# Mutating a nanobody against Avd

The starting design is a nanobody that lies across a mostly helical face of Avd, a bacterial diversity-generating retroelement protein. The structures and the effects on binding described here all come from computation, not from measurement.

Target sequence: MVELSRMEVRADDVIQYGYIAVKQFPKSEKFVLATRITDTMWELAALISSAIDAQYNSDKIKLMKEADRELRKLRIMVRNSMKLGFLPFKKYEHWSKLNDELGRMIGAWMRQISNRKG

Starting nanobody: QVQLQESGGGLVQAGGSLRLSCAASGSTSGIHAMGWYRQAPGKQRELVAVIIRERIFDADSVKGRFTISRDNAKNTVYLQMDSLRPEDTAVYYCNAQVYLGGGSQYWGQGTQVTVSS

Computed backbone of the complex, before any changes:
């Protein structure tokens, strides 16, 4: 499926922008919130990569459900970075758009796999 | 950059056991995930088991028979393979996913596991 490589590219986009965004966090948050955000983004990428490499659809779905869960955590941290004043609204808006695009791809892929299993 | 050194492969009878080891060296502080993959002749490489930070995942084909574990102090991951079957015959590859300012995956050279009837 060509969608799988596109999903990895979208995860990279999320990560690349996330690193731009956390550079401007207050010094006190660079070793706390910024670290939690970057760890979450890399876990998300690792889950997607592992799902692509799994042979069976049931394993792919399990890993993608975990990826979706990590993405939900990321959305919460990104939103609160803006609410706490660490992230300007325009950067929050762009980062959120990237996260939403990735979320739609994860959901669409899981539906495609579930439908084919019957 | 990360180097992965695998060991523990070999020939074993069906029903037997093997333990694979993979030691990571080099710039290991950024390793976020380590796991095992396998590739049988004529097949594509497939995920067997992975540890992603504190999360463990085992493929359904090996669940209950293979156990992945990690020694964090030594950056070493193990695959305990029990109740081996001829269809488990493959080259087993260690993988590490590493953050180095852009993300990288590293692969071991592979170790052959052959399960005879």
């Amino acid at each position: 499926m060509v969608e799988l490589s596109r999903m990895e590219v979208r995860a990279d986009d999320v990560i690349q922008y996330g690193y731009i965004a956390v550079k401007q966090f207050p010094k006190s948050e660079k070793f706390v919130l910024a670290t939690r955000i970057t760890d979450t983004m890399w876990e998300l990428a690792a889950l997607i990569s592992s799902a692509i490499d799994a042979q069976y659809n049931s394993d792919k779905i399990k890993l993608m459900k975990e990826a979706d869960r990590e993405l939900r955590k990321l959305r919460i941290m990104v939103r609160n970075s803006m609410k706490l004043g660490f992230l300007p609204f325009k950067k929050y808006e762009h980062w959120s758009k990237l996260n939403d695009e990735l979320g739609r791809m994860i959901g669409a892929w899981m539906r495609q796999i579930s439908n084919r299993k019957g | 950059q990360v180097q992965l050194q695998e060991s523990g492969g070999g020939l074993v009878q069906a029903g037997g056991s093997l333990r694979l080891s993979c030691a990571a060296s080099g710039s290991t502080s950024g390793i976020h995930a380590m796991g095992w993959y396998r590739q049988a002749p004529g097949k594509q490489r497939e995920l067997v088991a992975v540890i992603i930070r504190e999360r463990i995942f085992d493929a359904d084909s090996v669940k209950g028979r293979f156990t992945i574990s990690r020694d964090n102090a030594k950056n070493t991951v193990y695959l305990q393979m029990d109740s081996l079957r001829p269809e488990d015959t493959a080259v087993y590859y260690c993988n590490a996913q590493v953050y180095l300012g852009g993300g990288s995956q590293y692969w071991g050279q592979g170790t052959q596991v052959t399960v005879s009837s």

Residues are numbered sequentially along each chain, without an antibody numbering scheme.

In CDR2, the binder's I52 and F57 pack against Avd's helices, while its R53 and R55 form salt bridges with an acidic stretch comprising target D39, E43, E66 and E70. H32 in CDR1 and Y99 in CDR3 rest on target W42. The framework takes part too: binder Y37 and L47 hydrogen-bond to target D53, and binder D60 pairs with target K62.

Each mutant is built on the best design so far, the incumbent, and compared with it.

## A59G and Y99F

Together, A59G in CDR2 and Y99F in CDR3 are predicted to be harmless, though no improvement. Binder position 59 only grazes target D59, with or without its methyl group. The ring at 99, stripped of its hydroxyl, keeps target W42 and trades Y19 for A45 and A46. The framework gains contacts with target Q55 and Y56 but loses hydrogen bonds to D53, so the changes may offset each other. The starting design remains the incumbent.

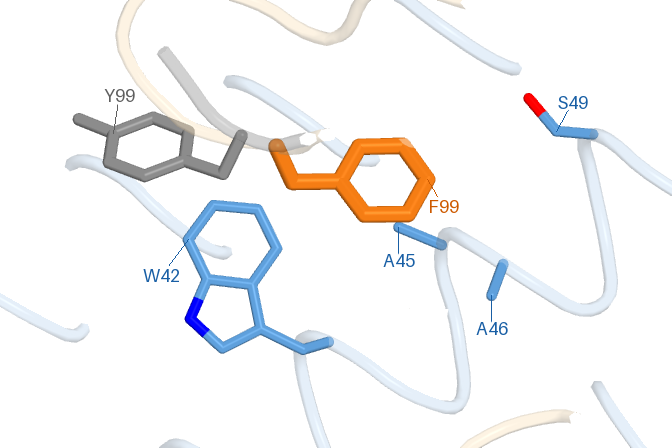
Y99F near target W42, A45, A46 and S49, with the old binder overlaid on the new pose; the old side chain is gray, the new one orange and target residues blue. These views use one predicted model apiece and draw its polar contacts as dashes; the text counts only contacts that most of the models share.

## A59Y

The A59Y mutant is expected to be a weaker binder. The tyrosine packs against target D59, K62 and L63, exactly the patch that binder F57 occupies, and F57 loses D59 and K62. The rigid new ring seems to compete with its neighbour, so alanine stays.

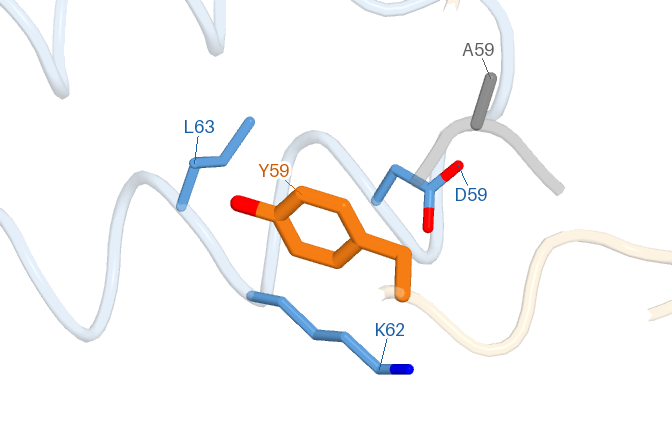
A59Y beside target D59, K62 and L63, with the old binder overlaid on the new pose.

## L100R

With L100R in CDR3, the modelled interaction is essentially unchanged. Neither side chain makes a lasting contact with Avd, so the added charge has no partner. The mutation is not kept.

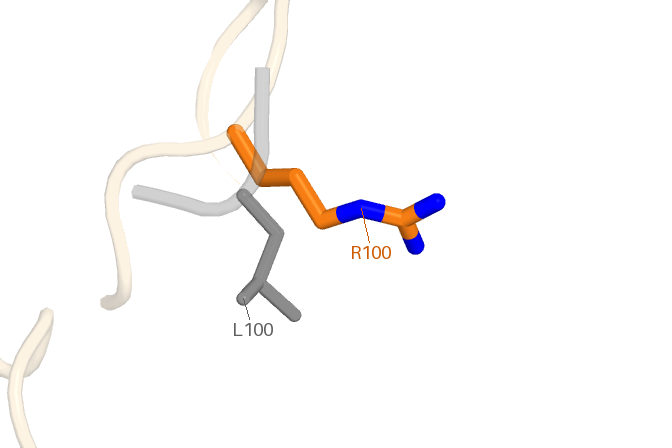
L100R, with the old binder overlaid on the new pose and no target residue near enough to draw.

## F57N

F57N in CDR2 is predicted to weaken binding greatly. Phenylalanine lies against target D59, K62 and L63, where a ring can cover both the leucine and the hydrocarbon stem of the lysine. The small, polar asparagine probably cannot replace that surface, although the mutant's placement is too uncertain to read contacts from. F57 stays.

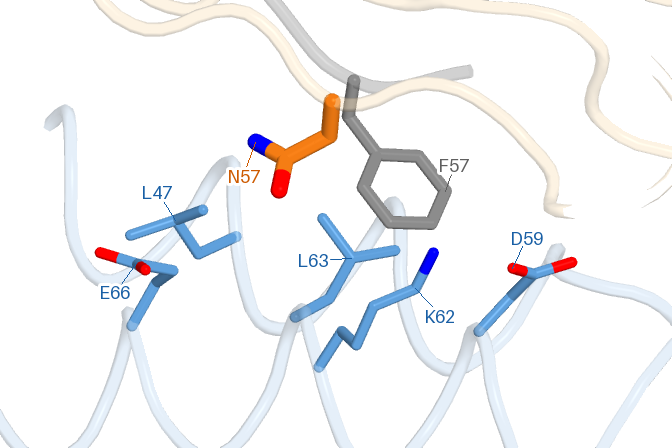
F57N with target L47, D59, K62, L63 and E66.

## G102S

Predicted binding holds steady with G102S in CDR3. Glycine only brushes target Q16 and W42, and serine finds no regular partner. This position appears peripheral, and the incumbent stands.

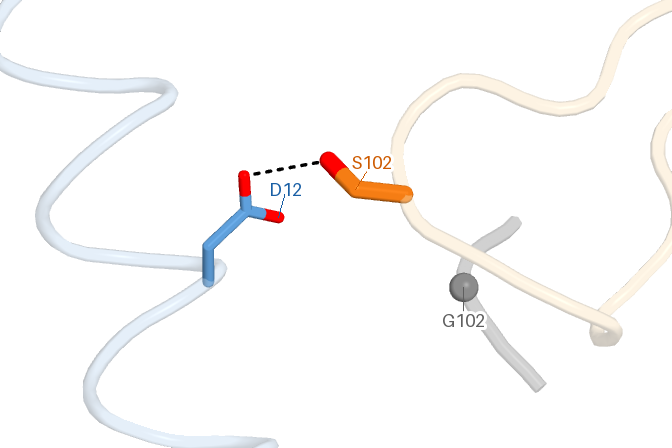
G102S near target D12, with the old binder overlaid on the new pose.

## Y99L

The modelled interaction gets weaker with Y99L. Leucine still touches target W42 but gives up Y19, and binder L47 loses its backbone hydrogen bond to target D53. A branched side chain may suit the tryptophan less well than a flat group does. Tyrosine is retained.

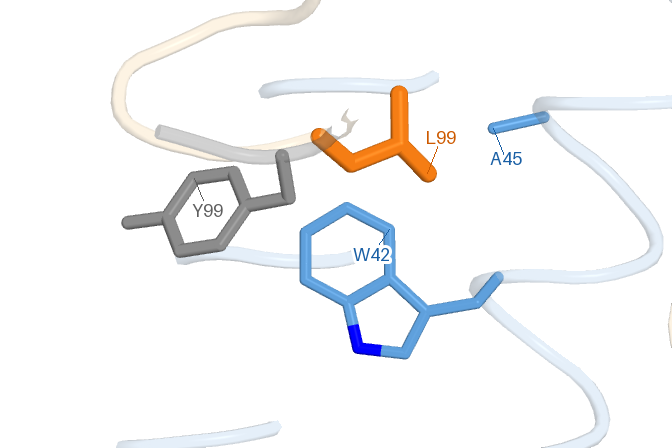
Y99L near target W42 and A45, with the old binder overlaid on the new pose.

## D58E

D58E in CDR2 is predicted to strengthen binding, and this mutant becomes the incumbent. The aspartate makes glancing contact with target D59, while the glutamate has no consistent target contact. Relief of repulsion between two acids is possible, but the contacts offer no firm explanation.

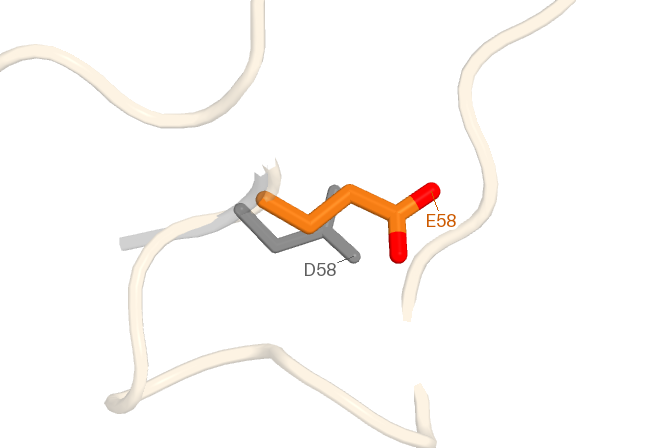
D58E, with no target residue near enough to draw.

## E58D and Q97D

Combining the reversion E58D with Q97D in CDR3 gives what is expected to be a much weaker binder. Binder D58 again grazes target D59, and the shorter D97 hardly reaches target A46, which glutamine packs against. The reversion undoes the previous gain, but the size of the drop suggests that Q97D also costs something, perhaps by bringing an acid to an already acidic face. Neither is kept.

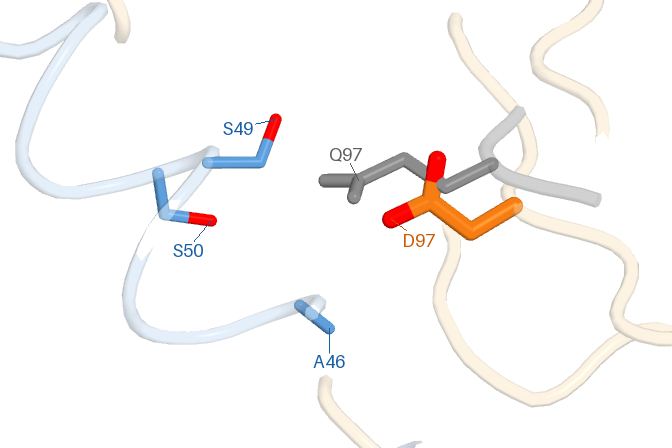
Q97D near target A46, S49 and S50.

## Y99R

Y99R is predicted to be helpful. In the incumbent, tyrosine packs on target W42; arginine preserves that contact and adds a salt bridge to target D39. Its flat, charged tip on a long stem plausibly suits a tryptophan with an acid nearby. R99 joins E58 in the new incumbent.

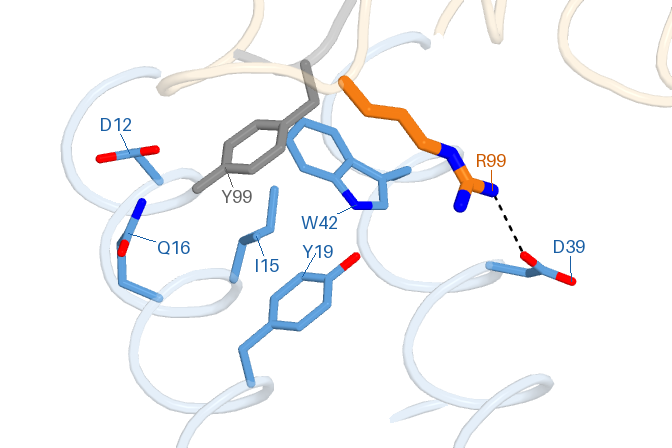
Y99R among target D12, I15, Q16, Y19, D39 and W42.

## A33K

A33K in CDR1 makes no appreciable difference to predicted binding. Where alanine scarcely meets target A46, lysine packs on it and hydrogen-bonds to target S50. However, binder Q97 loses A46 and binder Q105 loses its hydrogen bond to target S49. This looks like an even exchange, and alanine stays.

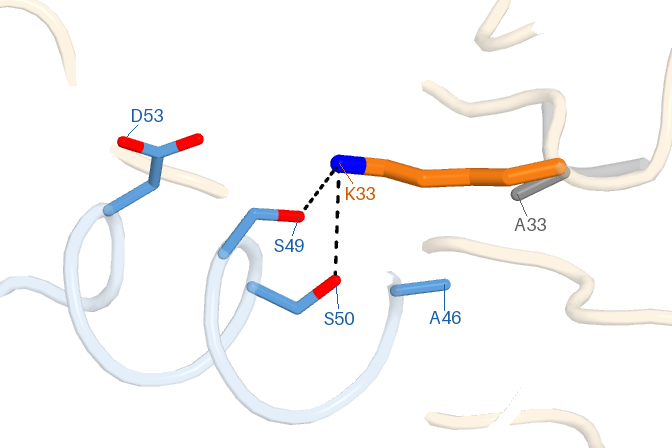
A33K near target A46, S49, S50 and D53.

## G103Y

G103Y in CDR3 is predicted to be harmful. Glycine skims target W42, and tyrosine only skims E8, D12 and S49. Binder H32 gains backbone contacts on the target, but the salt bridge from binder R99 to target D39 disappears, as does the hydrogen bond from binder Q105 to target S49. The ring may disturb the loop while adding little packing, and it is dropped.

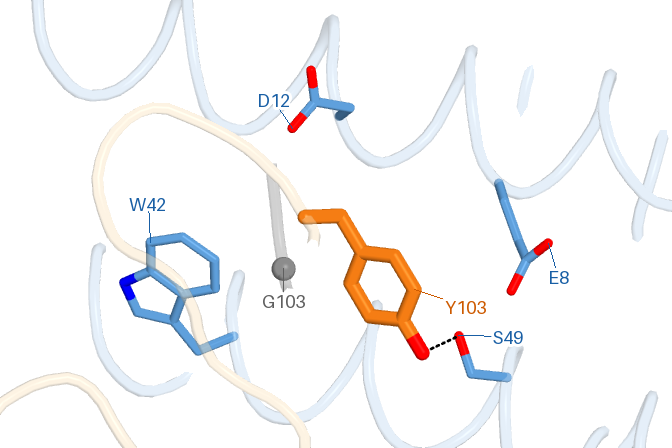
G103Y near target E8, D12, W42 and S49.

## R53S and A59W

With R53S and A59W, both in CDR2, the modelled interaction gets far weaker. Serine still touches target E43 but cannot reproduce arginine's salt bridges to D39 and E43. Tryptophan settles on target D59 and L63, and binder F57 shifts from target D59 and K62 toward L47 and E66, echoing A59Y. Either mutation could be responsible, and both are discarded.

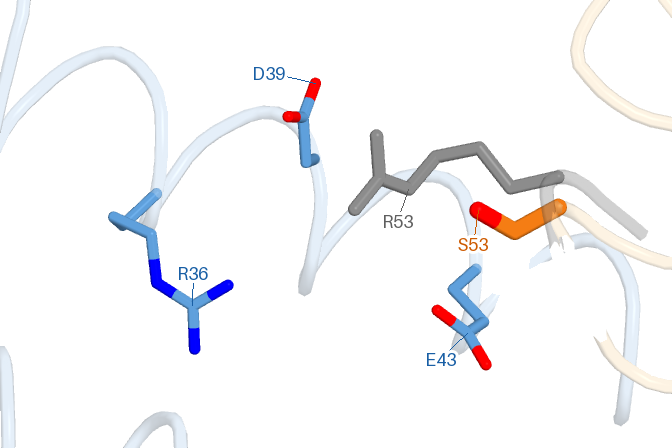
R53S near target R36, D39 and E43.

## A59K

A59K is predicted to be harmless, without being a gain. Lysine hydrogen-bonds to target Q55, while binder D60 loses its hydrogen bond to target S58. Unlike the aromatic residues tried here, this flexible side chain leaves the contacts of binder F57 intact, which may be why it is tolerated. The incumbent is unchanged.

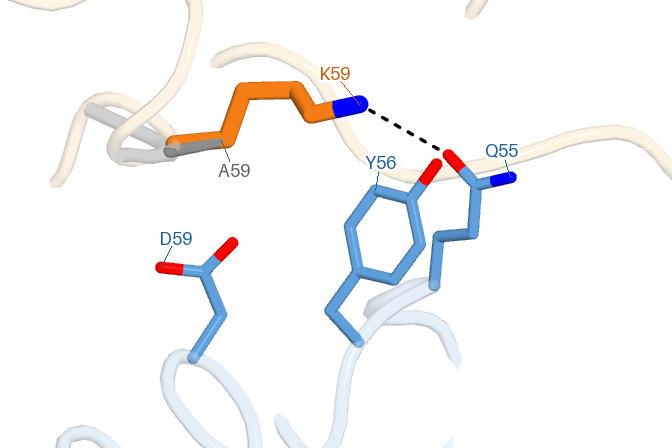
A59K near target Q55, Y56 and D59.

## I52H and R53F

The CDR2 double mutant I52H and R53F is expected to be a far weaker binder. It replaces the isoleucine packed against target E43, A46 and L47 with a more polar ring, and removes the charge that pairs with target D39 and E43. No reliable binding geometry emerges, and the two effects cannot be separated. Both original residues stay.

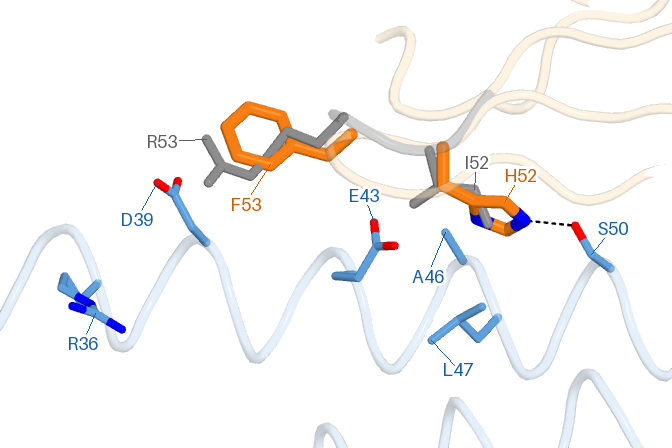
I52H and R53F with target R36, D39, E43, A46, L47 and S50.

## F57I

F57I is predicted to weaken binding, though less severely than F57N. Isoleucine holds target K62 and L63 but lets go of D59. New hydrogen bonds form elsewhere, while framework contacts with target S50, D53 and Q55 are lost. Hydrophobic bulk seems to be only a partial substitute for the broad ring, so phenylalanine remains.

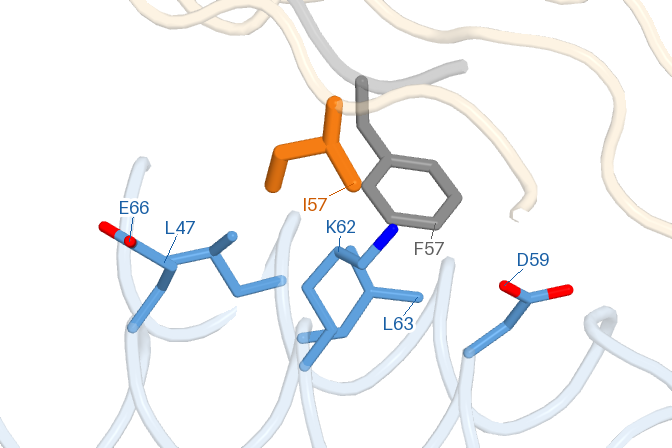
F57I with target L47, D59, K62, L63 and E66.

## H32N and Q105R

The modelled interaction gets stronger with H32N in CDR1 and Q105R in CDR3. Asparagine packs on target W42, as histidine does, and adds a hydrogen bond to its backbone. Arginine exchanges glutamine's hydrogen bond to target S49 for a salt bridge to target D53. Both changes make chemical sense, but neither is tested alone, so the credit belongs to the pair. They enter the incumbent together.

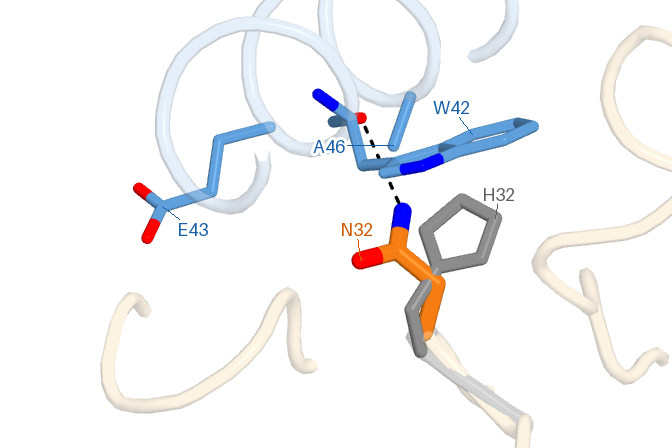
H32N near target W42, E43 and A46.

## F57G

F57G is predicted to be very harmful. In this incumbent the ring packs on target D59 and L63, whereas glycine makes no sustained contact. Losing that packing is the likely cause, consistent with the asparagine and isoleucine mutants. F57 is retained.

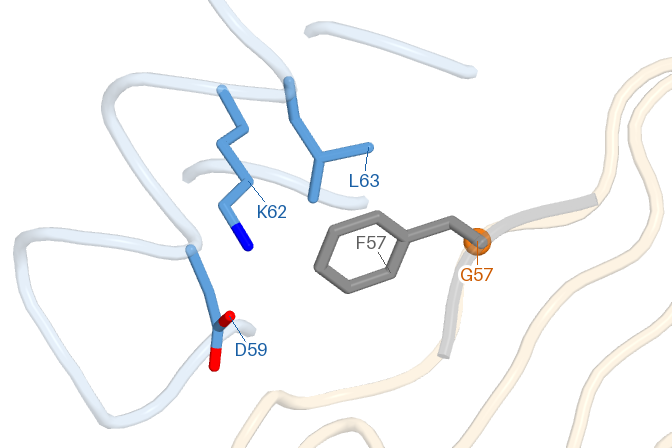
F57G near target D59, K62 and L63.

## G102L

G102L leaves the modelled interaction about where it is. Glycine lightly touches target D12 and W42, and leucine packs against target E8 and D12. A hydrophobic side chain probably gains little from these charged partners, and the mutation is not adopted.

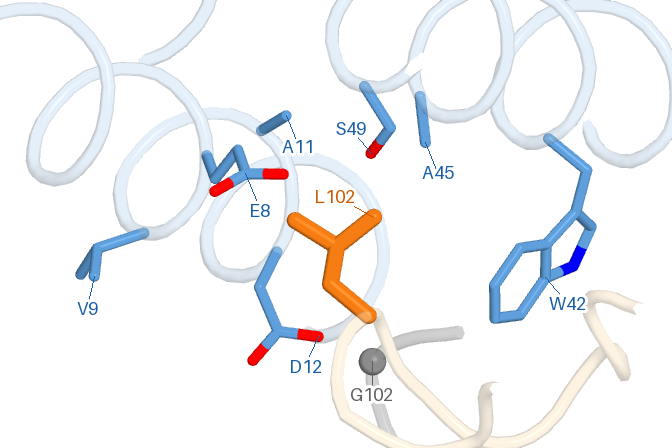
G102L among target E8, V9, A11, D12, W42, A45 and S49.

## The resulting design

The best design carries H32N, D58E, Y99R and Q105R. It is expected to be a much stronger binder than the starting nanobody, and its interface is modelled with confidence.

Final nanobody: QVQLQESGGGLVQAGGSLRLSCAASGSTSGINAMGWYRQAPGKQRELVAVIIRERIFEADSVKGRFTISRDNAKNTVYLQMDSLRPEDTAVYYCNAQVRLGGGSRYWGQGTQVTVSS

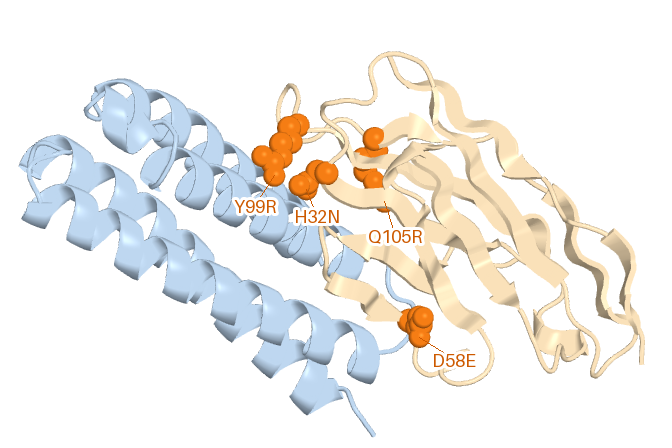
The whole final complex, with the target pale blue, the binder pale orange and side chains that differ from the start shown as orange spheres.

## What Avd wants from a binder

The predictions favor positive charge placed within reach of Avd's acids. Binder R53 and R55 serve target D39, E43, E66 and E70, R99 serves D39 while packing on W42, and R105 serves D53. Charge without a partner, as at binder position 100, brings no predicted benefit.

For packing, the clearest preference is phenylalanine at binder position 57, against target L63 and its neighbours. The favored design also keeps hydrophobic I52 against target A46 and L47, Q97 against A46, and N32 on the backbone of W42, although these positions are changed only in pairs. Glutamate is preferred to aspartate at binder position 58, for unclear reasons. Framework residues Y37, L47 and D60 supply hydrogen bonds but are never mutated.

The predictions argue against smaller residues at binder position 57, leucine at 99, and large rings at 59 or 103. More tentatively, they disfavor an acid at 97 and the loss of arginine at 53. A new contact tends to bring no predicted gain when it displaces one the binder already has.